# Fitting a Minibinder to a DUF2188 Domain

A helical tyrosine, offering both an aromatic face and a hydroxyl group, marks the binding site on our target, a DUF2188 domain-containing protein from Actinomycetes. Acidic residues and a partly hydrophobic loop lie nearby.

Target sequence: MSESSTWWWRLEGPDGSEVQPEQRQEFPTRSDAESYVGEAYVELADAGVAAVTLFEDDRLVYGPMSLSAEA

Starting 85-residue minibinder: GEISKEQARLAFNFAMRLKAEAQGVPPKSSLSDEEEREAEEVAKKILKEALGIDADYEELVKLFKEDPELEKAFMNALRKIAKAQ

Modelled complex:
Amino acid sequence: MSESSTWWWRLEGPDGSEVQPEQRQEFPTRSDAESYVGEAYVELADAGVAAVTLFEDDRLVYGPMSLSAEA
Amino acid sequence: GEISKEQARLAFNFAMRLKAEAQGVPPKSSLSDEEEREAEEVAKKILKEALGIDADYEELVKLFKEDPELEKAFMNALRKIAKAQ
Repeated sequence: MSESSTWWWRLEGPDGSEVQPEQRQEFPTRSDAESYVGEAYVELADAGVAAVTLFEDDRLVYGPMSLSAEA
Repeated sequence: GEISKEQARLAFNFAMRLKAEAQGVPPKSSLSDEEEREAEEVAKKILKEALGIDADYEELVKLFKEDPELEKAFMNALRKIAKAQ
């Protein structure tokens, strides 16, 4: 029996404040979340995201991982 | 060297594995075995050519744990490569 969790990325701007997208992307697995950011990191950085932190539900898994040299 | 946008994506996945392991989290990957080998190869090429770092996996994990400026420099190099495509 599989117990599902919700995986998502906290997105931070250059000042460390959370960047809140109109629709938060949520994933059923860690692998899906990681695949997303591997495809989207340039676009995220261009949109002002300086760092990303991986969460499983309310638990910090790892991060923040910088997307920009200036962060 | 020429590194494609797709190879930069693979190298980013390798960086995520290093970050997770540096913070004591088991590394995971959605990549095939061949993609994982290429991801490590490309990432090491970038580290050597752009940053002058020639280190094995365990040393890279330690560097990602202890040197946040290395992580930023690597990510900057990846973004420049991806945008050049």

All structures and binding outcomes here come from computation, not experiment. Each mutant is compared with the parent sequence, the best design so far. Target residues are labelled as such; all others belong to the binder.

## Mutant 1

Leucine in place of both Asn13 and Met16, with alanine in place of Ser30, is computed to be positive for binding.

On helix 1, Leu16 keeps methionine's contacts with target Trp9, Glu34 and Met65 but not Val37. Its less flexible side chain may cost less to immobilize. Leu13 remains peripheral, Ala30 gives up a hydrogen bond to target Ser35, and Arg9 gains a salt bridge to target Glu39. Credit cannot be apportioned, and all three substitutions carry forward.

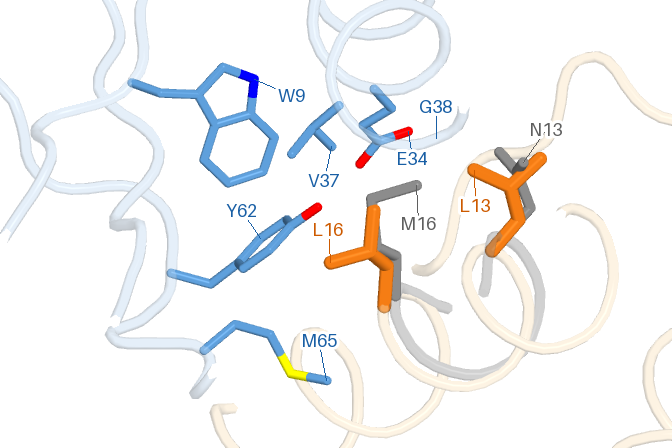
Leucine in place of Met16 and Asn13 near target Trp9, Glu34 and Met65, with old side chains gray, new ones orange and target residues blue. In every panel, a dashed line is a polar contact in that particular model; a bond that most other predictions lack is treated as absent in the text.

## Mutant 2

Histidine in place of Arg9, lysine in place of Leu16, tryptophan in place of Leu78 and phenylalanine in place of Arg79 may render the binder far less potent, the model predicts.

No reliable bound arrangement emerges, so explanations are tentative. The arginines had paired with target Glu39 and Asp46, and Lys16 would bring charge against hydrophobic target Trp9 and Met65. The parent sequence stands.

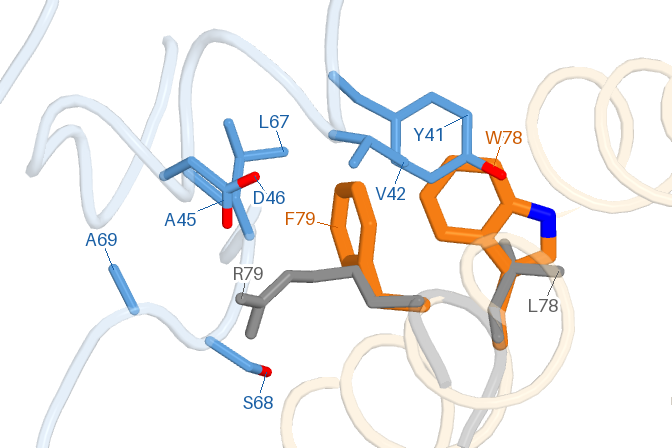
Phenylalanine in place of Arg79 and tryptophan in place of Leu78, overlaid on the earlier pose near target Tyr41 and Asp46.

## Mutant 3

The mutant with serine in place of Gly1, glycine in place of Lys28 and arginine in place of both Lys5 and Lys48 is expected to bind more avidly than the parent sequence.

Arg5 adds a salt bridge from helix 1 to target Glu43. Gly28 largely withdraws from target Arg30, perhaps easing repulsion between positive charges, and its loop neighbor Ser29 gains a hydrogen bond to target Ser31. Ser1 and Arg48 make no lasting contact. All four are kept.

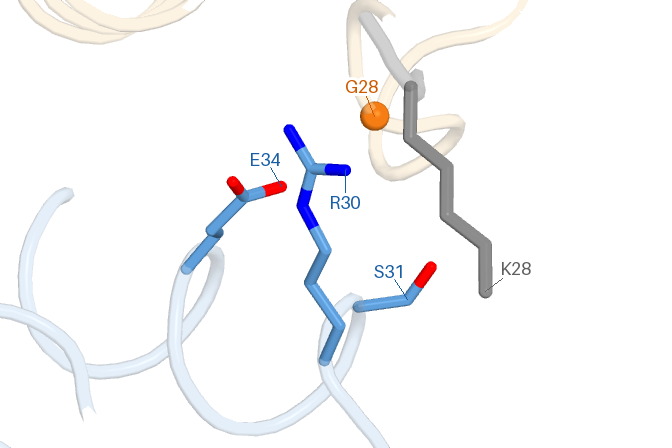
Glycine in place of Lys28, near target Arg30, Ser31 and Glu34.

## Mutant 4

For threonine in place of Gln23 and glutamine in place of Ala82, the predicted verdict is a loss.

Gln23, on helix 1, hydrogen-bonds to the backbone of target Gly63, which threonine seems too short to reach. Position 82 only grazes the target with either side chain. Neither substitution is kept.

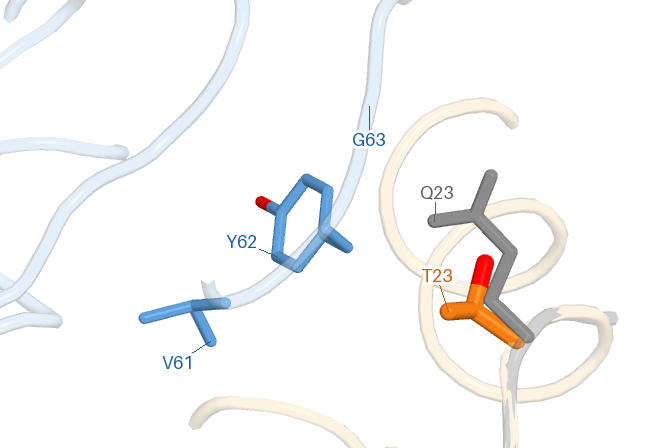
Threonine in place of Gln23, beside target Val61, Tyr62 and Gly63.

## Mutant 5

According to the model, glycine in place of Ala8 with methionine in place of Leu78 likely diminishes binding.

The Gly8 backbone gains a hydrogen bond to target Tyr41, but helix 4 loosens around that ring: Met78 only brushes it where leucine rested against it, and Arg79 loses its contact. Glycine may also destabilize helix 1. The parent sequence remains.

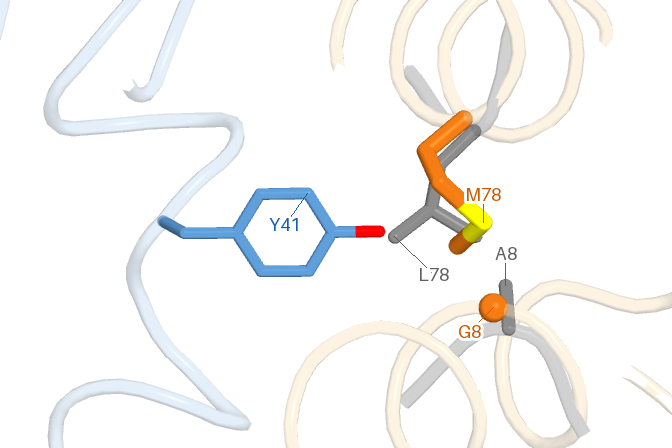
Methionine in place of Leu78 and glycine in place of Ala8, around target Tyr41.

## Mutant 6

Aspartate in place of Pro27, with leucine in place of Glu71, is computed to be negative for binding.

Leu71 still lies against target Met65 and Ser66 but cannot reproduce glutamate's hydrogen bonds to that serine. Asp27 stays marginal, although losing proline may loosen the loop, where Ser29 releases target Ser31. Both substitutions are dropped.

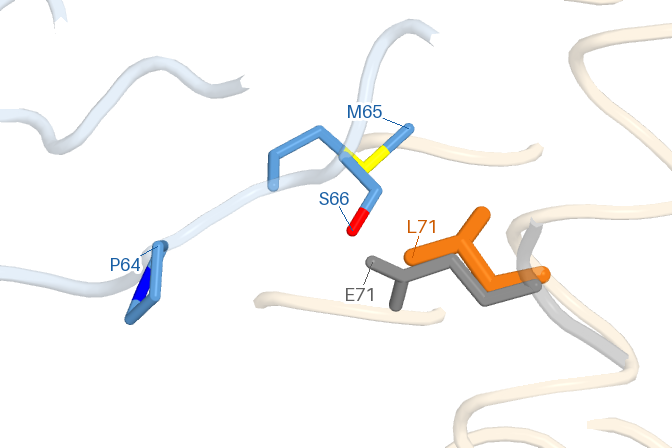
Leucine in place of Glu71, beside target Met65 and Ser66.

## Mutant 7

Glycine in place of Phe12, aspartate in place of Pro26 and histidine in place of Arg79 are predicted to render the binder less potent.

The Phe12 ring, on helix 1, covers target Val37, Gly38, Tyr41 and Leu67; glycine probably leaves this hydrophobic patch unfilled. His79 trades a salt bridge with target Asp46 for a hydrogen bond, while position 26 keeps its backbone bond to target Arg30. The parent sequence is retained.

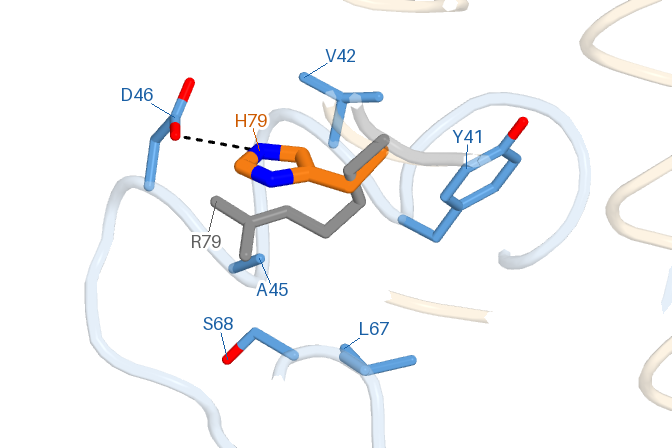
Histidine in place of Arg79, near target Tyr41, Ala45 and Asp46.

## Mutant 8

With lysine in place of Leu13, threonine in place of Gln23 and valine in place of both Asn76 and Lys83, the mutant is expected to bind less avidly.

Thr23 again misses target Gly63. On helix 4, the nonpolar valines forfeit a hydrogen bond to the backbone of target Ala69 and a salt bridge to target Asp46. Lys13 contacts target Ser35 instead of Gly38. Lost polar pairing is a plausible cause, and nothing carries forward.

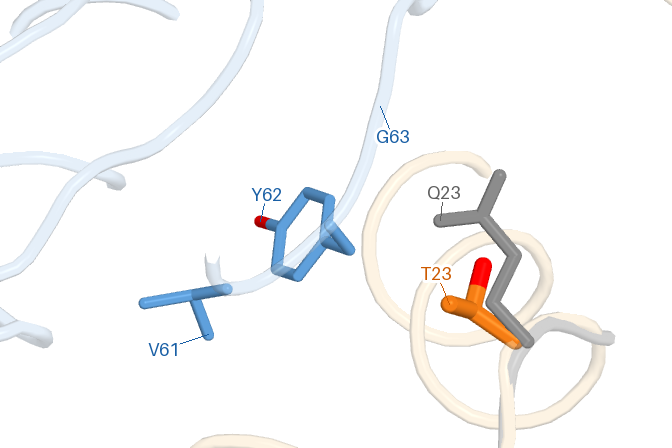
Threonine in place of Gln23, near target Tyr62 and Gly63.

## Mutant 9

For valine in place of Ala8, serine in place of Arg9 and glutamine in place of Val25, the computed verdict is a loss.

Ser9 bonds to the backbone of target Gly38 but has no charge to offer target Glu39. In the loop, Gln25 holds target Val61 but not Tyr62. Val8 meets target Tyr41 as Leu78 leaves it, perhaps merely exchanging contacts. The parent sequence stays.

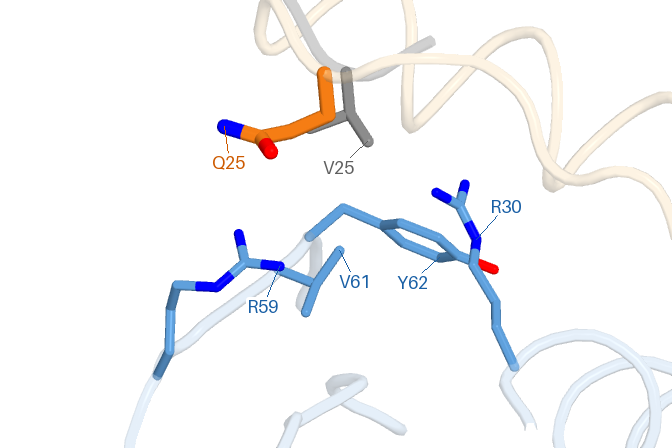
Glutamine in place of Val25, near target Val61 and Tyr62.

## Mutant 10

The model suggests that leucine in place of Arg9 with alanine in place of Pro27 likely weakens binding.

Leu9 touches target Gly38 and Glu39, but the salt bridge disappears. As with serine, the missing charge is a reasonable suspect, though removing the peripheral proline could also matter. Both are set aside.

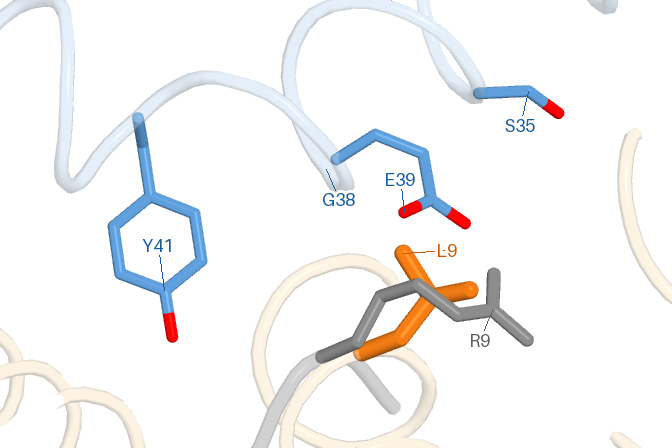
Leucine in place of Arg9, beside target Gly38 and Glu39.

## Mutant 11

Leucine in place of Phe12, isoleucine in place of Lys19, phenylalanine in place of Gln23 and threonine in place of Val25 are together computed to be negative for binding.

Leu12 reaches target Val37 and Tyr41 but not Gly38 or Leu67. Ile19 and Phe23 add nonpolar contacts while surrendering hydrogen bonds to the target backbone at Pro64 and Gly63, and Thr25 loses target Tyr62. Hydrophobicity alone appears insufficient, and the parent sequence stands.

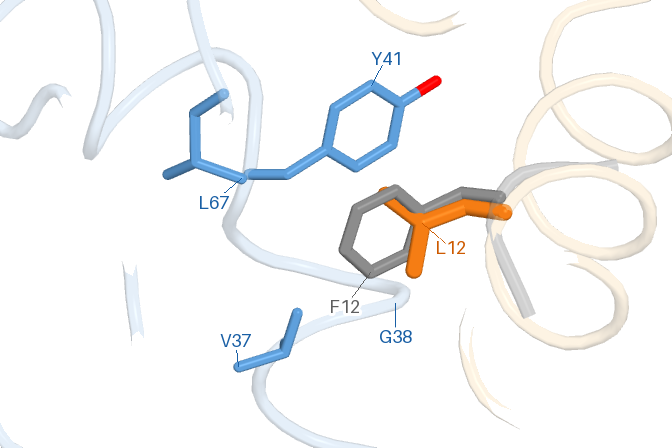
Leucine in place of Phe12, among target Val37, Gly38, Tyr41 and Leu67.

## Mutant 12

Arginine in place of Lys45 and valine in place of Met75 may, by prediction, render the binder more potent.

Arg45, on helix 2, makes no sustained contact. Val75 keeps target Leu67 while relinquishing target Tyr41 and Met65. Meanwhile, Arg79 gains a hydrogen bond to the backbone of target Leu67, and Leu16 and Lys19 regain target Glu34 and Tyr62, respectively. A compact side chain may let the surfaces settle together. Both substitutions enter the parent sequence.

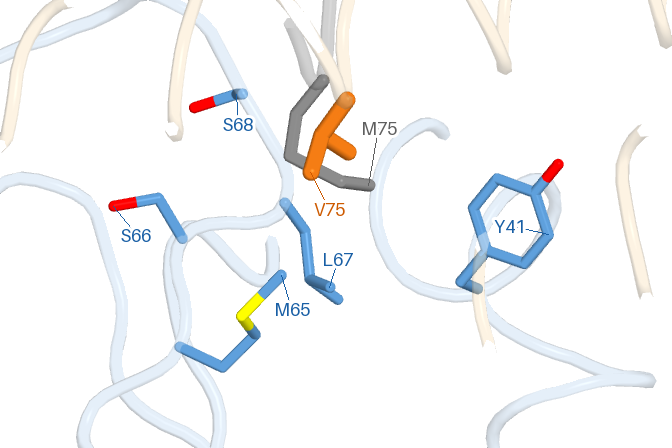
Valine in place of Met75, near target Tyr41, Met65 and Leu67.

## Mutant 13

The mutant with histidine in place of Phe12, aspartate in place of Gly28 and tyrosine in place of Lys72 is expected to bind far less avidly.

The smaller, more polar His12 ring loses target Gly38 and Leu67, and probably suits this patch poorly. Asp28 engages target Arg30 and Tyr72 adds target Ser68, but Ser29 and Arg79 lose hydrogen bonds. None is adopted.

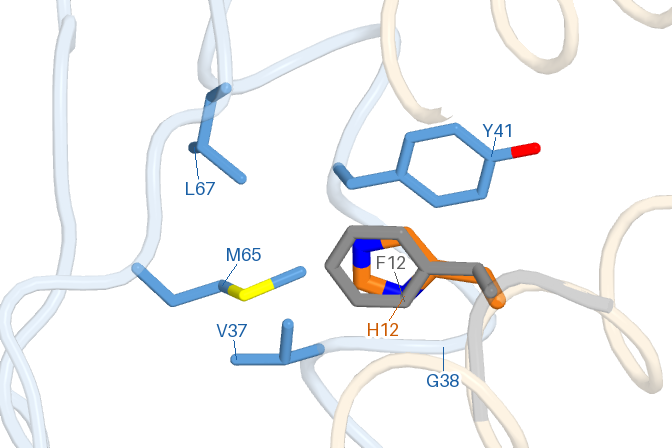
Histidine in place of Phe12, near target Val37, Tyr41 and Leu67.

## Mutant 14

For tyrosine in place of both Phe12 and Leu16, the predicted verdict is a large loss.

Tyr12 also loses target Gly38 and Leu67. Tyr16 spreads onto target Val37, Val52 and Tyr62, while Lys19 leaves that tyrosine. Crowding or buried hydroxyl groups might outweigh the broader packing, but the contacts do not settle this. The parent sequence is unchanged.

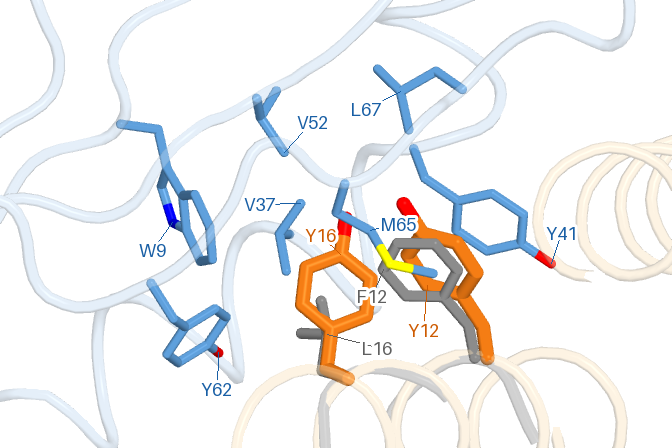
Tyrosine in place of Leu16 and Phe12, among target Trp9, Val37, Tyr41 and Tyr62.

## Mutant 15

In the model, valine in place of Phe12, tyrosine in place of Ala15, methionine in place of Leu16 and asparagine in place of Ser29 likely diminish binding sharply.

Val12 misses target Val37 and Leu67. Tyr15 bonds to the backbone of target Ser66, possibly competing with Glu71, which loses a bond to that serine. Met16 recovers its original contacts, and Asn29 preserves the bond to target Ser31. All four are discarded.

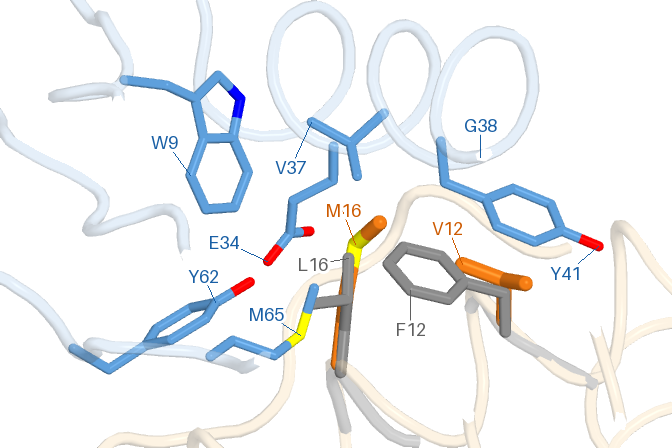
Methionine in place of Leu16 and valine in place of Phe12, near target Trp9, Val37 and Tyr41.

## Mutant 16

Histidine in place of Gln23, serine in place of Ala30, tyrosine in place of Val75 and tryptophan in place of Lys83 are computed to be strongly negative for binding.

Tyr75 contacts target Met65 and Ser66 instead of Leu67, perhaps crowding the target loop, and Trp83 loses the salt bridge to target Asp46. His23 preserves the bond to target Gly63. Ser30 meets target Ser31 as Ser29 releases it. The parent sequence remains.

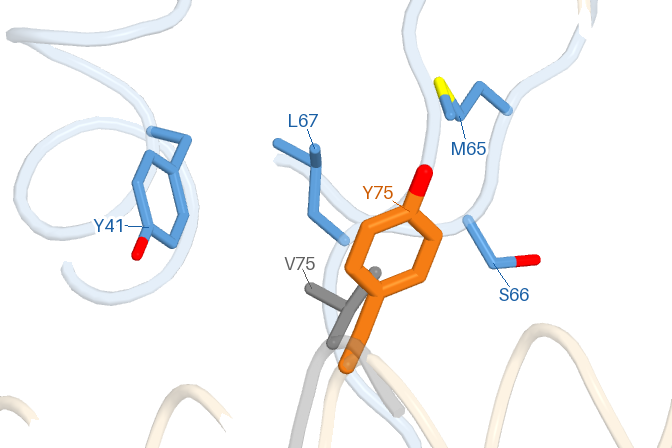
Tyrosine in place of Val75, near target Met65, Ser66 and Leu67.

## What the target wants

The best design overall is mutant 12, predicted to bind far better than the starting minibinder.

Final sequence: SEISREQARLAFLFALRLKAEAQGVPPGSALSDEEEREAEEVAKRILREALGIDADYEELVKLFKEDPELEKAFVNALRKIAKAQ

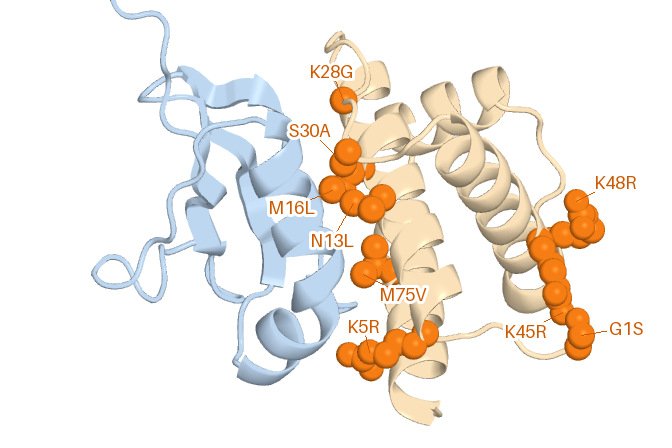
The final complex, with the target pale blue, the binder pale orange and side chains that differ from the start as orange spheres.

Because substitutions always come in groups, individual preferences are inferences. The predictions favor a hydrophobic center, with Phe12 across target Val37, Gly38, Tyr41 and Leu67, and Leu16 against target Trp9 and Met65. Aliphatic Val25, Val75 and Leu78 support it at target Tyr62, Leu67 and Tyr41, respectively.

Around this center, they favor positive side chains facing acids: Arg5 with target Glu43, Arg9 with target Glu39, and Arg79 and Lys83 with target Asp46. Long polar side chains at Lys19, Gln23 and Glu71 supply hydrogen bonds to the target loop's backbone, and glycine is favored over lysine at position 28, near target Arg30.

The predictions disfavor replacing Phe12, placing bulky aromatics at positions 16 or 75, and trading salt bridges or hydrogen bonds for nonpolar contact.